Target, a PQQ-binding-like beta-propeller repeat protein from Nonomuraea wenchangensis (possibly a single domain of it): MDVATGKSRWRSPVEALSSPLTVAGGTVYLGGYSGRLDALDAATGRPRRSFHDRDEAILQQVVAGGMIYLRNRSDYWLYAIDAAGGNLQWRLRTSFLPRSLVVSEGMVYMITRGKVVAVTA

Starting nanobody: QVQLVESGGGLVQAGGSLRLSCGASGTSGRIDSFGWYRQASGKQRELVASISNEDNIKYADSVKGRFTISRDNAKNTVYLQMNSLKPEDTAVYYCKAWLKRNEIEYPYWGQGTQVTVSS

Predicted structure:
């Protein structure tokens, strides 16, 4: 949707999503209940790439510095994925299911049971 | 550098058995878990079995009762005993390991070994 006019620019069909939208670097990221992460061109809505490493619902993804950070419903890991190649880079064990992920200035911040944890991006 | 090398693949008749091995070398870190994955031609790679240090073992439904995963921590080696093999088990089998450095783990993949089950 054009923010200046409110007019529709494009529409694309999507499957049931389990995570909020994320937009970065001209790409729209969509996390699904199947564990698939879809990437669409932000200007056109056309498919670019999909990532499907696990069959667990994606609860949230955030994108910074060419990396995708995501968390799933069923395991207590924060995953880091290279956005260009779609390859897992690392995972961080979380003691409790993270409630939120935020990226700022080369850091990924998350909240788990009474703590804020920062991970260098 | 860390390297994972699979061995034990080959051609076998349906109903036969194979034992896959994957040795990890060049590691200074502790291996938290191993996994066996397979990719049949034209299909997505799928988990076959995994094993952690806590004796947490998981199998795909399609291989339960036929395949057994085990590990030898002294040799940094994981094994997959594959019994009662079927033509649909034909795939390239990949070893994966998660190496632990504090609270962060890093994934490593082998190059794969072909398993072909003829009817």

The site lay on target strands carrying Trp77, Tyr79 and Gln89 to Leu92, and on loops carrying Asp53, Arg54, Glu56 and Leu88. The nanobody met it mostly through CDR3, while its CDR1 residue Asp32 formed a salt bridge with target Arg91. Numbering is sequential along each chain and follows no antibody scheme.

All structures and binding outcomes here were computed, and none came from an assay. Each mutant was built on the working design, the best so far, and compared with it.

## Mutant 1: Tyr106 to Asp

Binder Tyr106, in CDR3, packed against target Trp90. With Asp in its place, much of the predicted affinity was lost. The mutant could not be placed on the target with confidence, probably because a small, charged side chain is a poor cover for an indole ring.

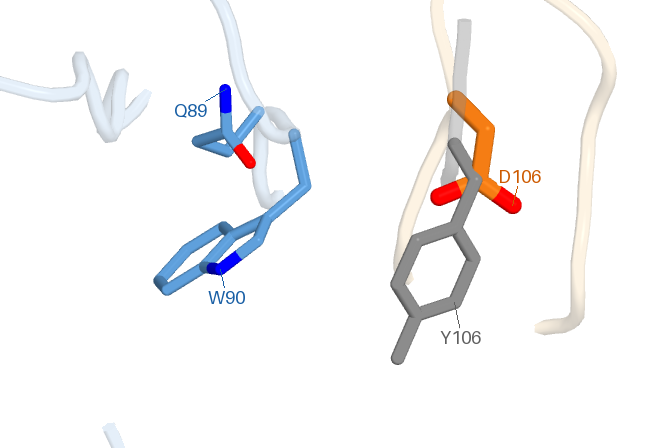
Tyr106 to Asp beside target Gln89 and Trp90, with the old side chain gray, the new one orange and target residues blue. The close-ups each come from a single predicted structure, whose polar contacts are dashed; the discussion ignores those that don't recur across predictions.

## Mutant 2: Ser33 to Glu

Binder Ser33, in CDR1, only grazed target Arg91. According to the prediction, the Glu mutant bound better, and it became the working design. Glu33 formed salt bridges with target Arg54 and Arg91, which suggested that its length and charge suited this basic patch. Elsewhere, binder Asp32 paired with target Arg93, and binder Tyr37 packed against and hydrogen-bonded to target Asp53.

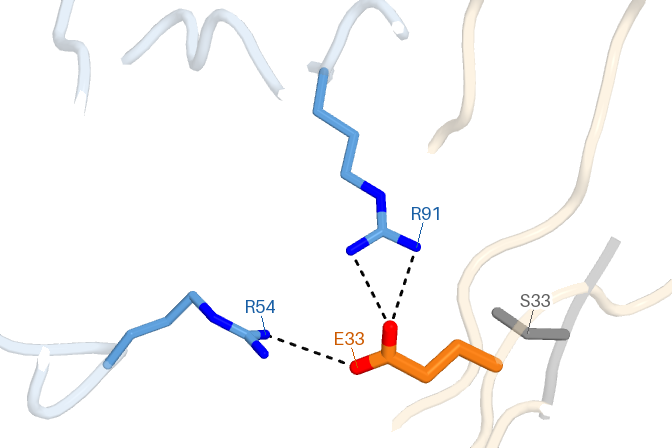
Ser33 to Glu, with target Arg54 and Arg91.

## Mutant 3: Asn53 to Lys, Trp98 to Phe

Binder Asn53, in CDR2, had no stable contact, whereas Trp98, in CDR3, lay against target Tyr79, Leu88, Trp90 and Arg91. The predicted effect of the two substitutions on binding was unfavorable. Lys53 found no partner either, and Phe98 reached only Leu88 and Arg91. The smaller ring may have underfilled the space, though neither change was tried alone.

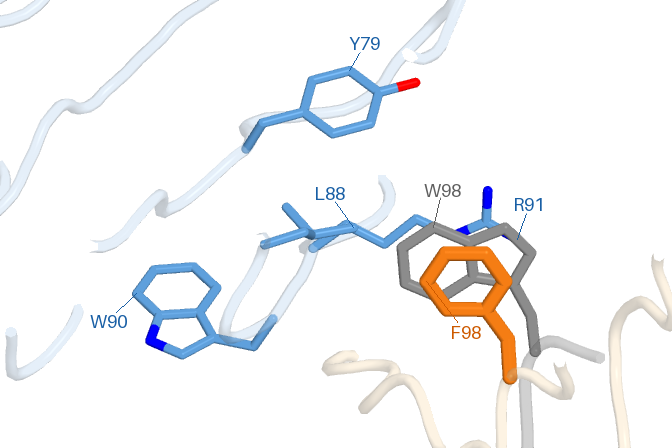
Trp98 to Phe, with target Tyr79, Leu88, Trp90 and Arg91.

## Mutant 4: Glu105 to Trp

Binder Glu105, in CDR3, packed against target Trp77 and Arg91, and held Arg91 through both a backbone hydrogen bond and a salt bridge. With Trp there, the modelled interface was likely worse than the working design's. Trp105 kept the packing and backbone bond and also touched target Arg93, but the salt bridge vanished, as did the bonds from binder Asp32 and Glu103 to Arg93. Extra bulk apparently could not replace the charge.

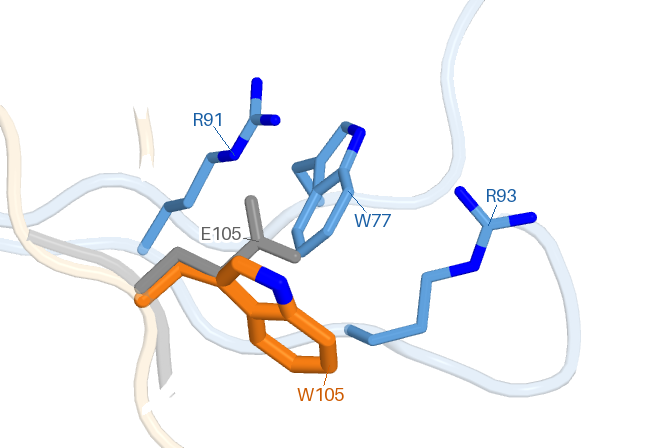
Glu105 to Trp, with target Trp77, Arg91 and Arg93.

## Mutant 5: Ile104 to Gln

Binder Ile104, in CDR3, rested on target Trp90. For Gln, the model expected binding to hold, so Ile stayed. Gln104 still packed on the ring, suggesting room for a polar group here. Binder Asp32 and Glu103 lost their bonds to target Arg93 at no evident cost.

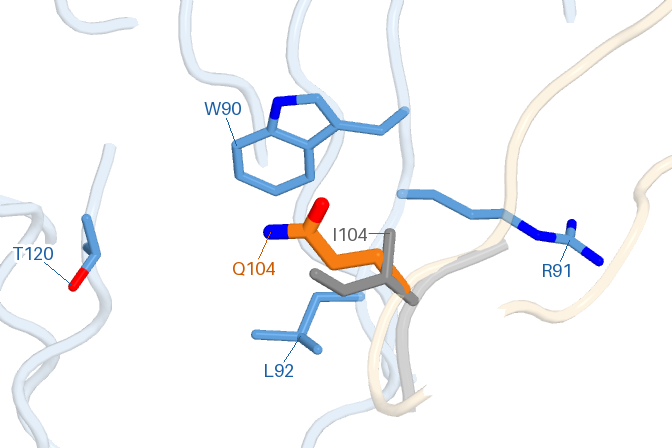
Ile104 to Gln, with target Trp90, Arg91, Leu92 and Thr120.

## Mutant 6: Lys96 to Arg

Binder Lys96, at the base of CDR3, formed a salt bridge with target Asp53. With Arg, predicted affinity was gained, and the substitution was carried forward. Arg96 made the same bridge, so the contacts did not explain the gain, although a guanidinium group can engage a carboxylate through two hydrogen bonds at once.

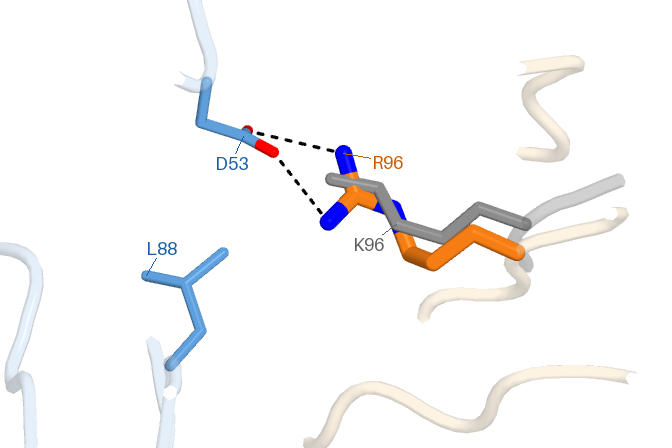
Lys96 to Arg, with target Asp53 and Leu88.

## Mutant 7: Lys58 to Glu

Binder Lys58, in CDR2, sat near the like charge of target Arg54. The Glu mutant was predicted to bind about as well as the working design, which kept Lys. Glu58 bridged to Arg54 but also lay near target Glu56, so attraction and repulsion may have cancelled.

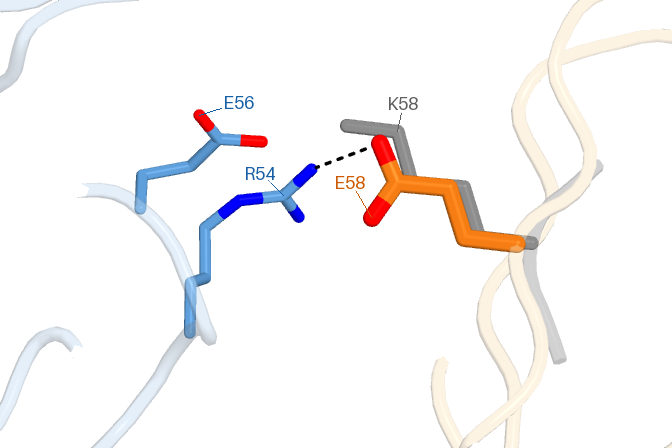
Lys58 to Glu, with target Arg54 and Glu56.

## Mutant 8: Glu33 to Ser

Binder Glu33 bridged target Arg54 and Arg91. Restoring Ser had an unfavorable effect on computed binding. Ser33 merely brushed Arg91, and binder Asp32, Tyr37 and Trp98 lost bonds or packing with target Arg91, Asp53 and Tyr79, respectively. The acid seemed to steady the surrounding interface as well.

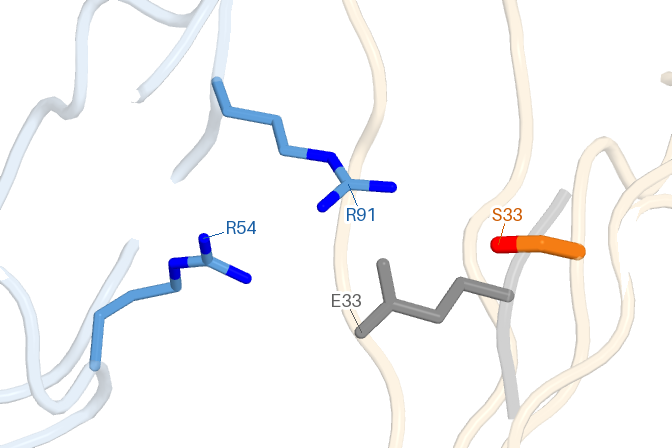
Glu33 to Ser, with target Arg54 and Arg91.

## Mutant 9: Asn53 to Lys, Trp98 to Phe

This pair returned, now alongside Arg96, replacing the binder's unengaged Asn53 and broadly packed Trp98. The modelled interface was again likely worse than the working design's. Lys53 stayed unengaged, Phe98 missed target Tyr79 and Trp90, and binder Asp32 lost its bridge to target Arg91. Reduced packing remained a plausible but unisolated cause.

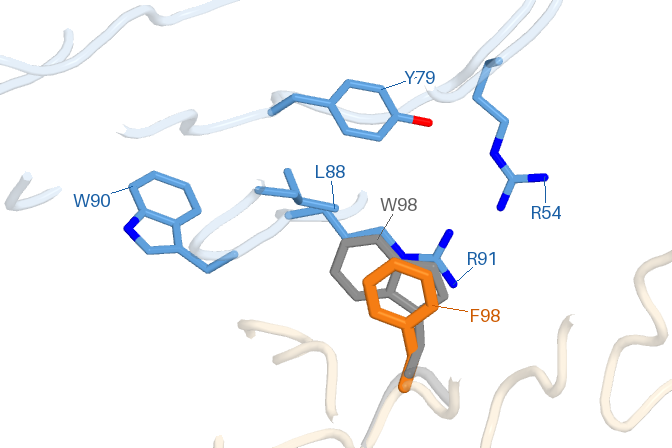
Trp98 to Phe, with target Arg54, Tyr79, Leu88, Trp90 and Arg91.

## Mutant 10: Ile104 to Leu, Glu105 to Ile

Binder Ile104 lay on target Trp90, and Glu105 on target Trp77 and Arg91. For this double mutant, the model expected binding to fall. Leu104 added contact with target Leu92, while Ile105 kept the packing and backbone bond but could not form the salt bridge. Binder Glu33 also let go of target Arg54. The missing charge fitted mutant 4, but the two substitutions could not be separated.

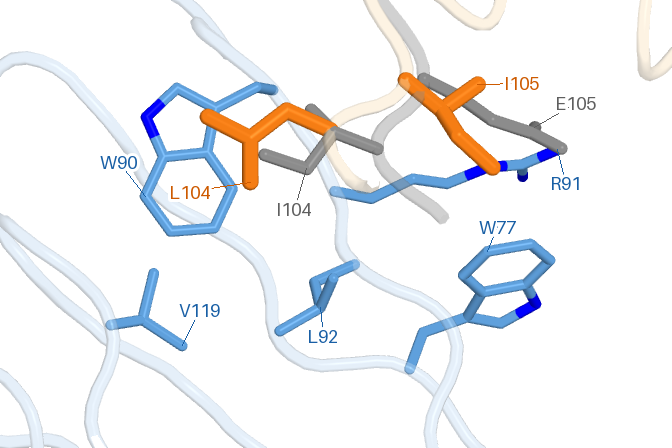
Ile104 to Leu and Glu105 to Ile, with target Trp77, Trp90, Arg91 and Leu92.

## Mutant 11: Glu103 to Asp

Binder Glu103, in CDR3, made a backbone-to-backbone hydrogen bond with target Arg93. With Asp, predicted affinity was neither gained nor lost, and Glu stayed. The bond persisted, presumably because it did not depend on side-chain length.

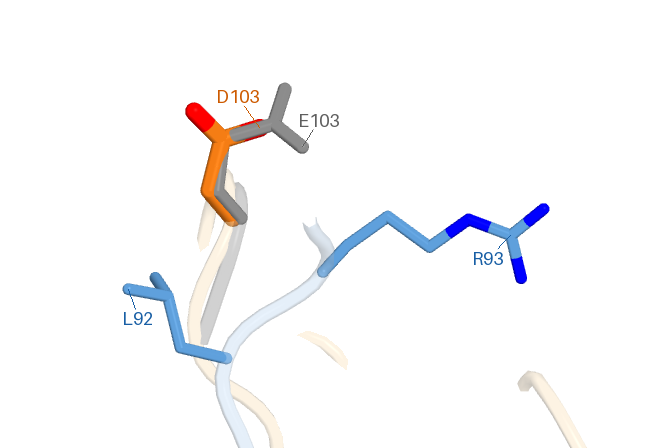
Glu103 to Asp, with target Leu92 and Arg93.

## Mutant 12: Tyr106 to Asp

Binder Tyr106, still against target Trp90, was changed to Asp again, this time with Glu33 and Arg96 present. According to the prediction, the mutant bound far worse. Once more no reliable binding mode emerged, suggesting that better charge pairing elsewhere could not offset an acid beside this ring.

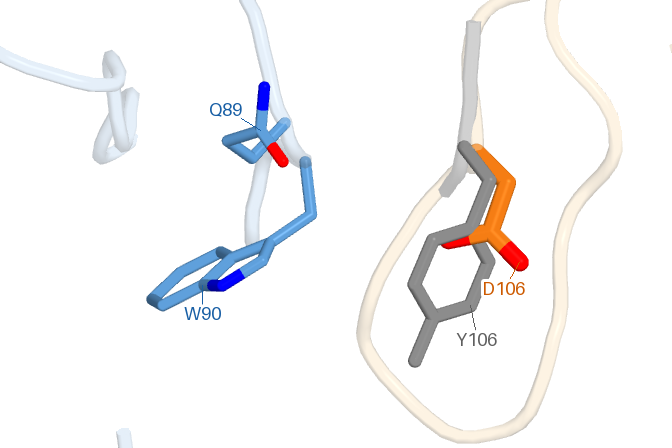
Tyr106 to Asp, with the mutant laid onto the earlier design's pose beside target Gln89 and Trp90.

## Mutant 13: Asp32 to Glu, Trp98 to Glu

Binder Asp32 bridged target Arg91 and Arg93, and Trp98 packed among target Tyr79, Leu88, Trp90 and Arg91. The predicted effect of changing both to Glu was strongly unfavorable. The model could not settle on a complex. Putting a charge among mostly nonpolar neighbors at 98 was the likelier cause, though lengthening residue 32 may have contributed.

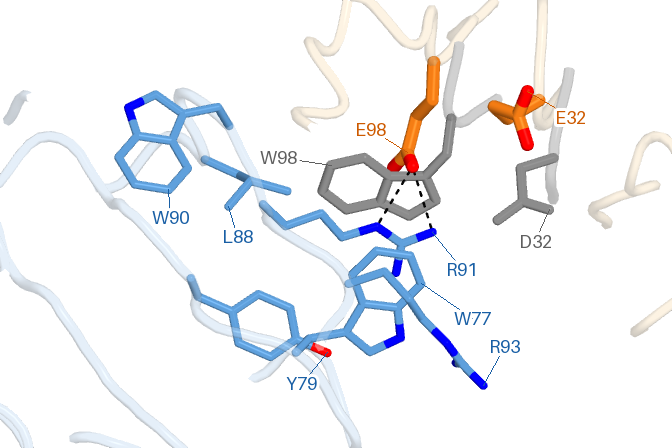
Asp32 to Glu and Trp98 to Glu, with target Tyr79, Leu88, Trp90, Arg91 and Arg93.

## Mutant 14: Glu33 to Ala

Binder Glu33 paired with target Arg54 and Arg91. With Ala, the modelled interface was likely worse than the working design's. Ala33 hardly reached Arg91, and the same surrounding contacts disappeared as with Ser. Both short, neutral residues thus pointed to a need for reach and negative charge.

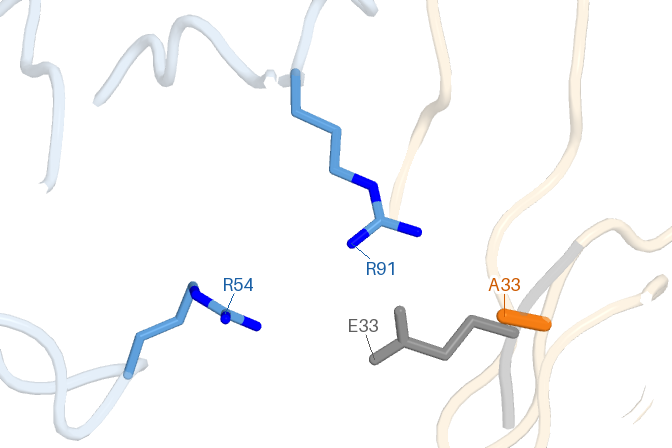
Glu33 to Ala, with target Arg54 and Arg91.

## Mutant 15: Tyr106 to Leu

Binder Tyr106 leaned on target Trp90. For Leu, the model expected binding to hold, and Tyr was retained. Leu106 packed against the same ring, while binder Ile104 gained contact with target Leu92 and Glu103 lost its backbone bond. Read alongside Asp, this suggested that nonpolar bulk mattered more than aromaticity.

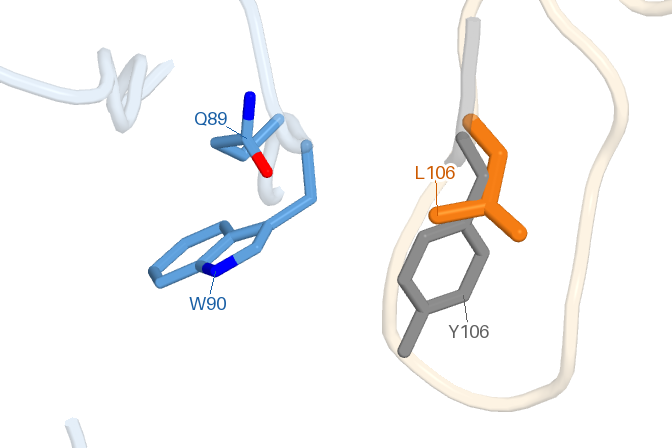
Tyr106 to Leu, with target Gln89 and Trp90.

## Mutant 16: Leu99 to Val, Ile104 to Arg

In the binder's CDR3, Leu99 had no lasting contact and Ile104 touched target Trp90. With the two substitutions, predicted affinity was gained, and both entered the working design. Val99 remained unengaged and binder Glu103 lost its backbone bond, but Arg104 kept the packing and added a hydrogen bond to the backbone of target Thr120. That bond offered a plausible explanation, although Val99 could have shared in the gain.

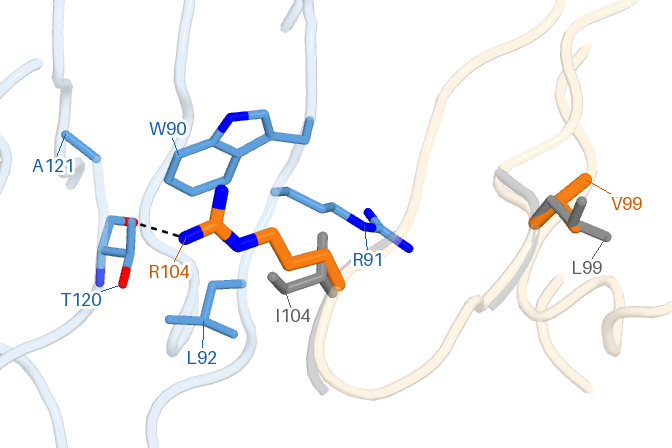
Leu99 to Val and Ile104 to Arg, with target Trp90, Leu92, Thr120 and Ala121.

## Mutant 17: Arg104 to Leu, Glu105 to Asn

Binder Arg104 touched target Trp90 and Thr120, while Glu105 held target Trp77 and Arg91. The double mutant was predicted to bind worse than the working design. Leu104 traded the Thr120 bond for packing on target Leu92, and Asn105 offered Arg91 a neutral hydrogen bond in place of the salt bridge. Binder Asp32 lost its bridge to Arg91, and framework Gln44 its hydrogen bond to target Ser50. Either substitution could have been responsible.

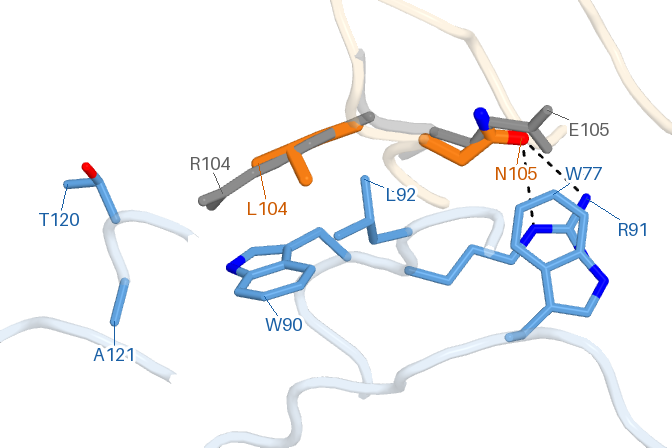
Arg104 to Leu and Glu105 to Asn, with target Trp77, Trp90, Arg91, Leu92 and Thr120.

## Mutant 18: Arg104 to Met

Binder Arg104, packed on target Trp90 and bonded to the Thr120 backbone, was now changed alone. The computed effect of Met on binding was unfavorable. Met104 packed against target Trp90 and Leu92 but made no hydrogen bond. With Val99 unchanged, this supported a contribution from Arg itself, probably through its polar tip.

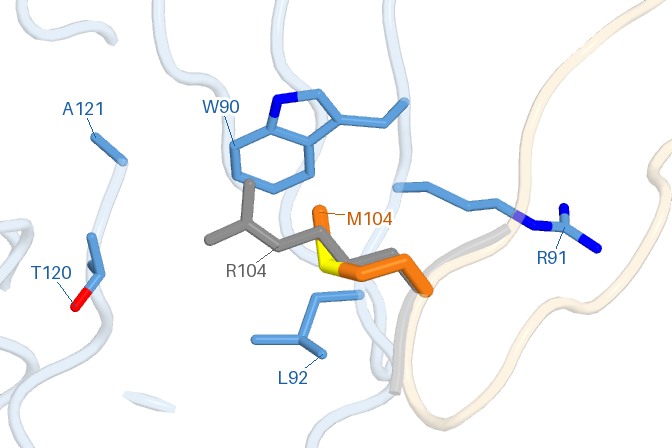
Arg104 to Met, with target Trp90, Leu92 and Thr120.

## The final design

The best design overall was mutant 16, carrying Ser33 to Glu, Lys96 to Arg, Leu99 to Val and Ile104 to Arg. It had a confidently modelled interface and was predicted to bind far better than the starting nanobody.

Final sequence: QVQLVESGGGLVQAGGSLRLSCGASGTSGRIDEFGWYRQASGKQRELVASISNEDNIKYADSVKGRFTISRDNAKNTVYLQMNSLKPEDTAVYYCRAWVKRNEREYPYWGQGTQVTVSS

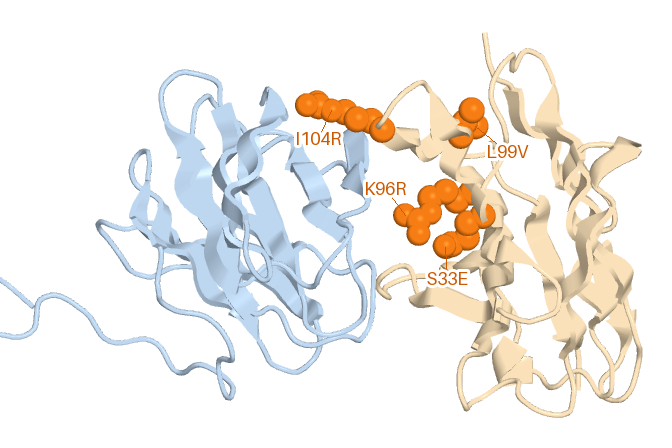
The whole final complex, with the target pale blue, the binder pale orange and side chains that differ from the start as orange spheres.

The predictions favored a binder that surrounded target Arg91 with acids, namely Asp32, Glu33 and Glu105, although the additional bridge from Glu33 to target Arg54 was absent from the final model. They also favored covering target Trp90 and its neighbors, with Trp at binder position 98 and a sizeable hydrophobic residue, Tyr or Leu, at 106. Arg was preferred at 96, opposite target Asp53, and at 104, where it could lie on Trp90 and still reach the Thr120 backbone. Binder positions 58 and 103 tolerated the substitutions tried.

The changes to avoid, by these predictions, were removing the charge at binder 33 or 105, trading Arg104 for a purely nonpolar residue and, most of all, placing an acid at 106. Replacing Trp98 also looked costly, though it was only ever tried alongside another substitution.